Scientist: A tryptophan sits in a proline-rich loop of our target, RING finger protein vilya isoform X2 from Rhagoletis. How does our 66-residue minibinder meet it?

Target: MENESLHSDFNPNGGLKLPNDVGLYWIHCNRCYEIYVHKRRRIFLLACYHTICEVCVGVPSANTVTVPNEVNCPLCKKVQRFRVLCNMMPSHFKELFTPEPWREPTERVLTFQSNQRQSFLKAMSRKSTELEEIKRKRKLLEIKSKTKYEKYEQLQYERKRLEREVRKLKEQELQQKRFKNLL

Starting binder: NKEYDKLVEKAKKLQDDKWDGDSKALEKLEKTVDEMMDVMERYGFSEEAKRSMKRNYNQFLGLPDN

The predicted pose of the binder on its target:
């Protein structure tokens, strides 16, 4: 699964921060969390009301001439009709993605937007937890590596010390042999 | 009312920017909503109308109603 770093660390406009950056995650792939406004991929609205990018449904991005009428939703595991998210969608579909605070939203719009927001925040929370666990594991490995390196250095110092001592003893033995032979 | 209506049209045009990939469109919408609330205050809109607008915007953002 690619692009998971885009949800927490990457900043297209000066800072992705939960929850104040709702505009960045407002329209996203519910599976890989690719953000619509980055315009890297097409994102589809499926009949099950999931939004899934073209990569996650397996539609070729390089050939738009052959576009299937239905895709398999990777979350529902069912074949669904779909529509490309774009400004040219019928207004009743665009309504799901359009905040109009001066009007009371319908129950369907509220539910959809709430589900989308919760999907993204939950994914970001999981990614944050995973990141912290990776950081802890990395720190532990760094401590273990440093400890092993220090032990290695200590052993190398001791090895060199013993090698010098052996050379001294061999020289002493050789000098003793020379002295006895002169006798 | 004209000032308010202009702000509504400004907010609607921000939707086009969103669909075109402007990642700051919702930030701009927040500022526009603040301006609309200021106009509502100046022209004596009811407190209920102002609370309703803020509530609807906060619900969209997932923020507390208060």

Colleague: That is target W102, contacted by binder V8, A11, K12, M36 and M53. Binder W19 occupies a second patch, around target Y36 and F97. All structures and binding effects here are computed, not measured.

Scientist: Does the binder candidate W19→F + V33→Y favour or disfavour binding?

Colleague: It favours predicted binding and becomes the current lead. In helix 1, F19 keeps most of the tryptophan's packing, trading target L85 for I27, but loses backbone hydrogen bonds to target Y36 and K39. In helix 2, Y33 retains target P101, reaches W102 and hydrogen-bonds to the P99 backbone. The binder also shifts, so neither mutation can take sole credit.

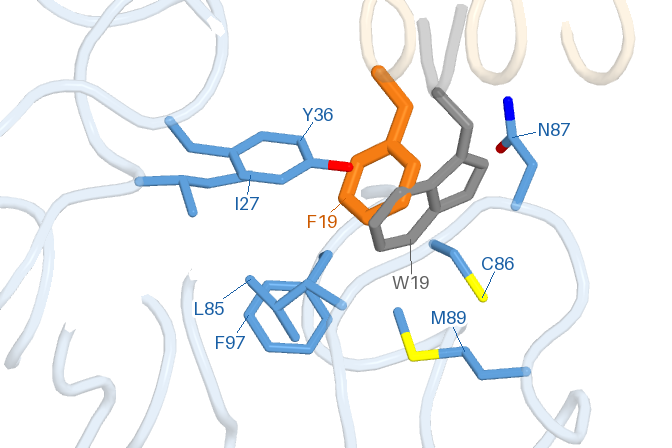
W19→F beside target I27, Y36 and F97, with the old side chain gray, the new orange and target residues blue. The close-ups each come from a single predicted structure, whose polar contacts are dashed; the text follows the consensus of the predictions, so the two can differ.

Scientist: Is K12→L + F19→Y + D20→S predicted to bind more strongly?

Colleague: No, far more weakly, with no reliable placement. In the current lead's first helix, K12 touches target W102, F19 fills the second patch and D20 hydrogen-bonds to target N87. Burying a new hydroxyl or losing that bond might be responsible.

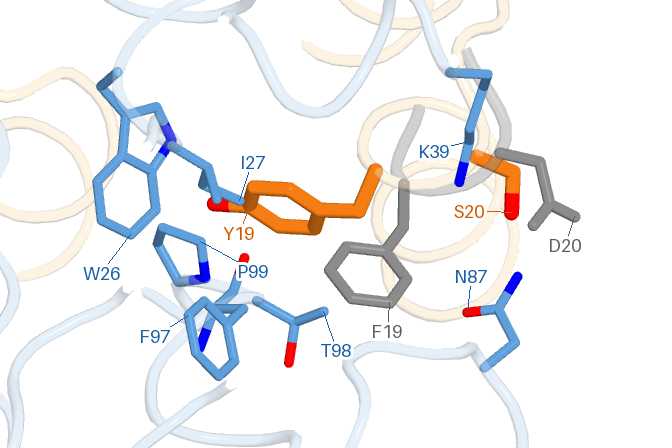
F19→Y + D20→S overlaid on the earlier pose, near target I27, N87 and F97.

Scientist: How would you classify K12→A + K54→L + F60→M?

Colleague: Strongly affinity-reducing in the prediction, leaving the docking uncertain. Alanine offers target W102 less surface, while methionine replaces a helix 3 ring lying against target P99, E100 and P101. Binder K54, also in helix 3, has no consistent contact to lose.

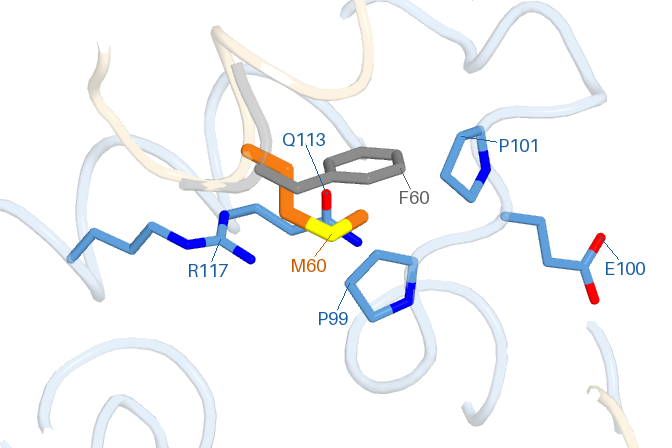
F60→M overlaid on the earlier pose, near target P99, P101 and Q113.

Scientist: Does D16→E + M53→L cost us anything?

Colleague: Yes, predicted binding drops. E16 in helix 1 keeps the salt bridge to target K94 and the backbone bond to N87, and L53 in helix 3 still meets target P101. Those contacts don't explain the decline, though binder F60 loses touch with target E100 and P101.

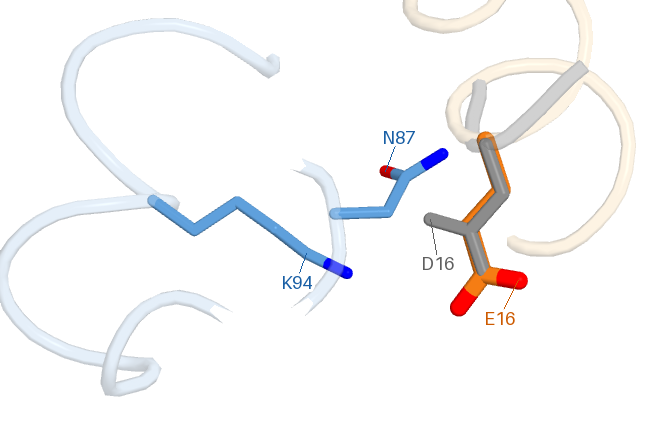
D16→E beside target N87 and K94.

Scientist: Is Y4→W + F19→E a poorer binder than the current lead?

Colleague: Yes, it is modelled as far poorer, without a dependable binding position. Binder Y4 in helix 1 only grazes target W102. The likelier problem is replacing F19 with a charge among target I27, M89 and F97, where shedding water would be costly.

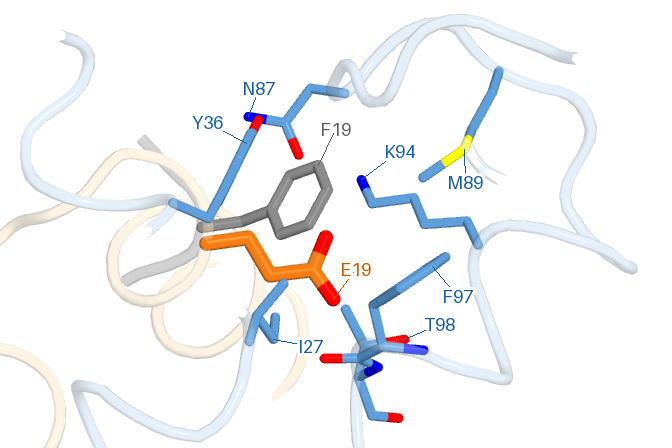
F19→E overlaid on the earlier pose, near target I27, M89 and F97.

Scientist: What does D20→Y + Y57→E do for binding?

Colleague: It heavily disfavours predicted binding, and no convincing complex emerges. It removes the aspartate that bonds to target N87 and the helix 3 ring resting on target P101. Glutamate may also suit that acidic target loop poorly.

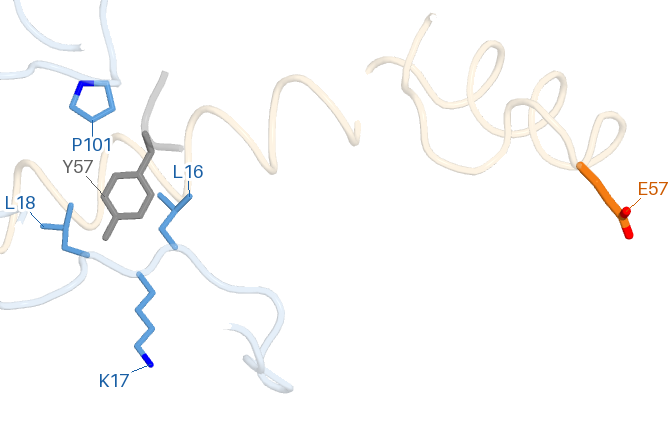
Y57→E overlaid on the earlier pose, near target L18 and P101.

Scientist: Should G21→H + E30→Y bind more strongly?

Colleague: No, it is expected to bind much more weakly, with its position unresolved. Binder G21 lies in a loop brushing target V37, while E30 in helix 2 makes no lasting contact. The turn may need glycine's small size or backbone freedom.

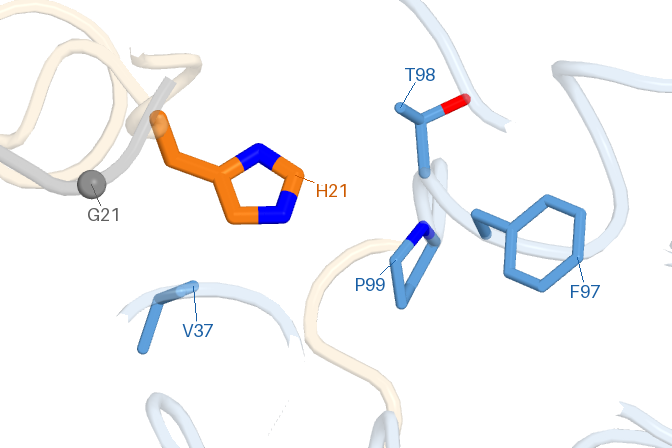
G21→H overlaid on the earlier pose, near target V37 and F97.

Scientist: Is Q15→E + Y57→K enhancing, reducing or neutral?

Colleague: It sharply reduces computed affinity and gives no trustworthy arrangement. Q15 in helix 1 rests against target T98 and P99 and hydrogen-bonds to the P99 backbone. Glutamate cannot donate a hydrogen bond to that carbonyl, a plausible cause, although the binder's ring against target P101 goes too.

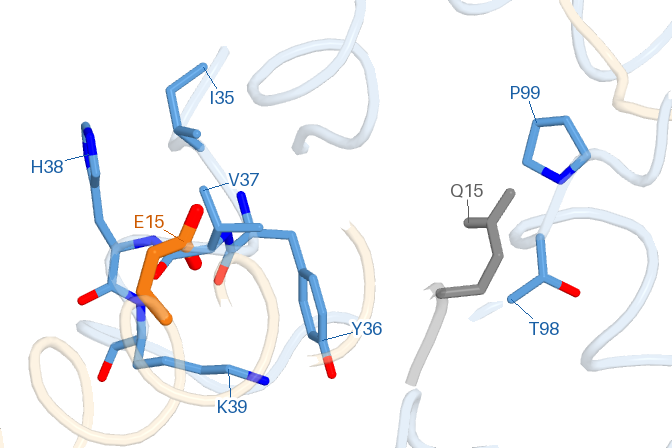
Q15→E overlaid on the earlier pose, near target Y36, T98 and P99.

Scientist: Is there a cost to V8→K + M53→F?

Colleague: No, it gains predicted binding and becomes the current lead. K8 in helix 1 maintains contact with target W102, presumably through its hydrocarbon stem. F53 touches both target P101 and W102, where methionine reaches only P101. That broader packing may outweigh binder Y33 losing its contact with target W102 and its bond to P99.

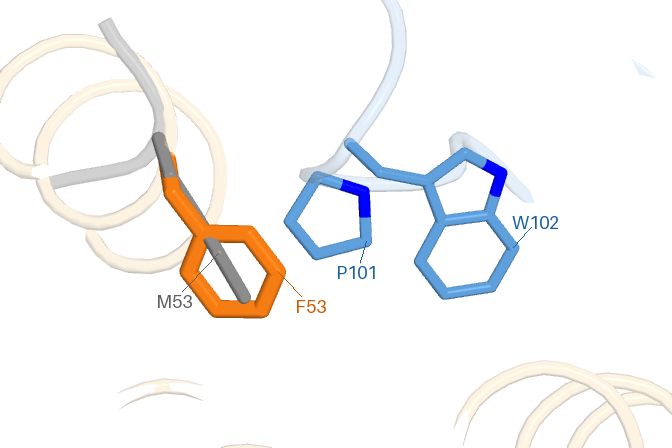
M53→F beside target P101 and W102.

Scientist: Is Y4→F + N56→R + Y57→R a poorer binder?

Colleague: No, it is predicted to be far better, and all three mutations carry forward. F4 now rests against target W102. In helix 3, R56 preserves the hydrogen bonds to the target's P101 and R103 backbones, adding packing on R103 and a salt bridge to E104, which binder S52 and R55 release. R57 still touches target P101. Positive charge plausibly suits this acidic loop, but the contributions aren't separated.

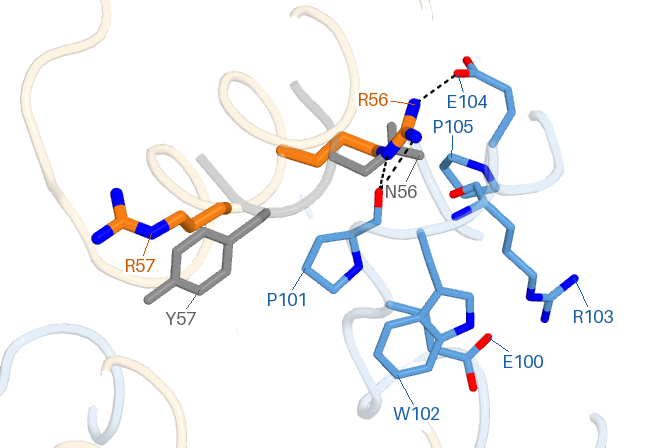
N56→R + Y57→R beside target P101, R103 and E104.

Scientist: Does F4→I + Q15→E favour binding?

Colleague: It strongly disfavours modelled binding. The binder moves, I4 loses target W102, and E15 loses target T98 and P99. Both candidates containing E15 fare badly, which points to the amide mattering without isolating it.

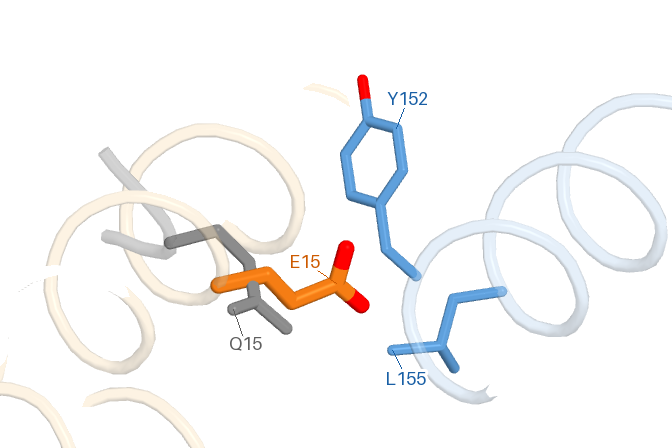
Q15→E with the old binder overlaid on the new pose, near target Y152 and L155.

Scientist: Is G21→Y + F53→W expected to bind more tightly?

Colleague: No, predicted binding is far weaker, with no settled placement. Tyrosine may crowd the turn beside target V37 and K39, and tryptophan may be too large for the space against target P101 and W102.

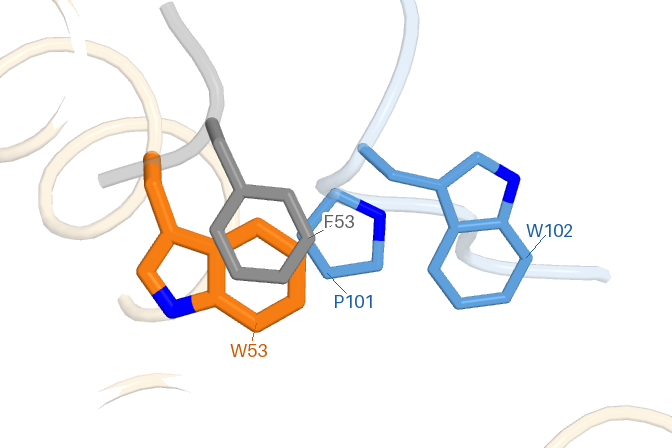
F53→W beside target P101 and W102.

Scientist: How do you class K8→N + G21→L + S23→P?

Colleague: As greatly reducing predicted affinity, without a credible docking. Asparagine shortens the side chain facing target W102, the loop again loses glycine, and proline could alter the start of helix 2 near target L24. Any of these might contribute.

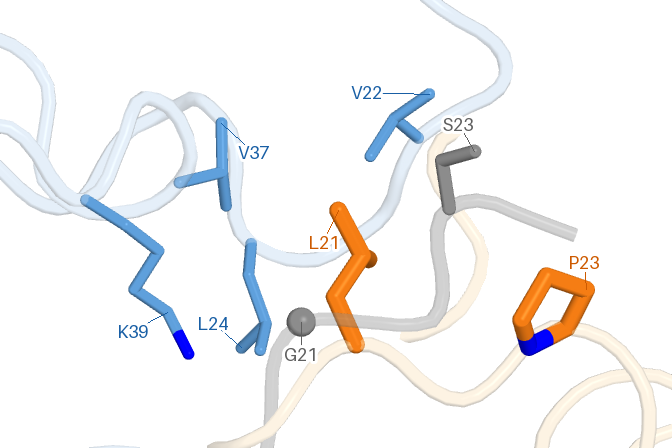
G21→L + S23→P near target L24, V37 and K39.

Scientist: Do we give anything up with A11→G + D20→N?

Colleague: Yes, computed binding falls. G11 lacks the methyl that touches target W102 and may loosen helix 1. N20 only skims target K39 and N87, without aspartate's hydrogen bond.

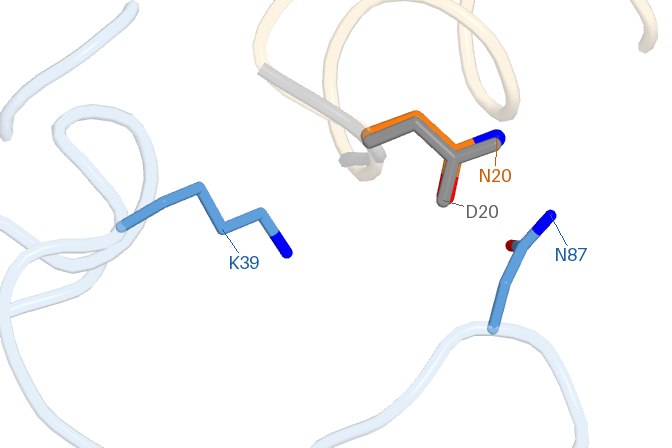
D20→N beside target K39 and N87.

Scientist: Is D20→G + Y33→L + D65→E poorer than the current lead?

Colleague: Yes, far poorer in the prediction. G20 loses the bond to target N87, as does the binder's D16 backbone. L33 still meets target P101, and position 65 in the binder's tail makes no stable contact either way. These changes don't fully explain so large a drop.

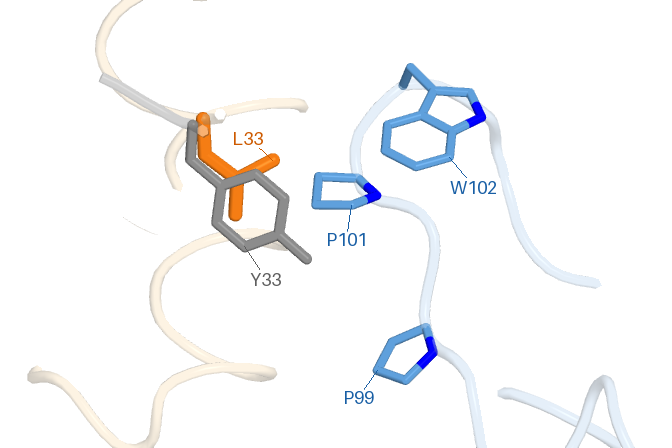
Y33→L beside target P99, P101 and W102.

Scientist: Which design comes out best overall?

Colleague: The one carrying Y4→F + V8→K + W19→F + V33→Y + M53→F + N56→R + Y57→R. It is predicted to bind far better than the start, with a confidently modelled interface.

Final binder: NKEFDKLKEKAKKLQDDKFDGDSKALEKLEKTYDEMMDVMERYGFSEEAKRSFKRRRNQFLGLPDN

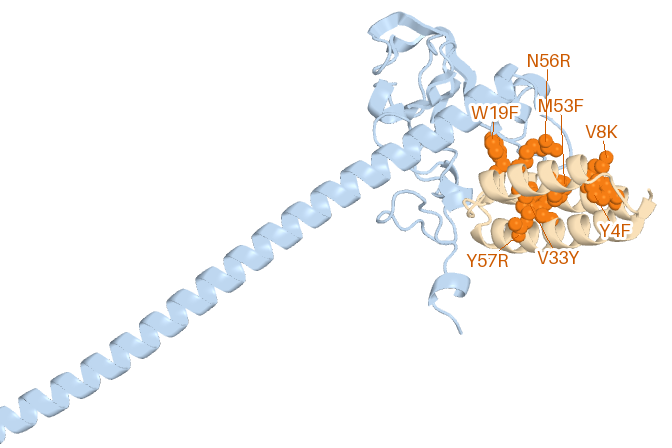
The final complex, with the target pale blue, the binder pale orange and side chains differing from the start as orange spheres.

Scientist: So what does this target want from a binder?

Colleague: The predictions favour surrounding target P101 and W102 with nonpolar surface: rings at binder positions 4, 33 and 53, alanine at 11, methionine at 36 and lysine stems at 8 and 12. They favour arginines at 56 and 57, the former pairing with target E104, and phenylalanines at 19 for the target's Y36 and F97 patch and at 60 for its P99. Binder Q15, D16 and D20 supply polar links to the target's P99 backbone, K94 and N87.

Because the mutations come in groups, the warnings are inferences: avoid acids at binder positions 15, 19 and 57, tryptophan at 53, bulky replacements for G21, and giving up D20.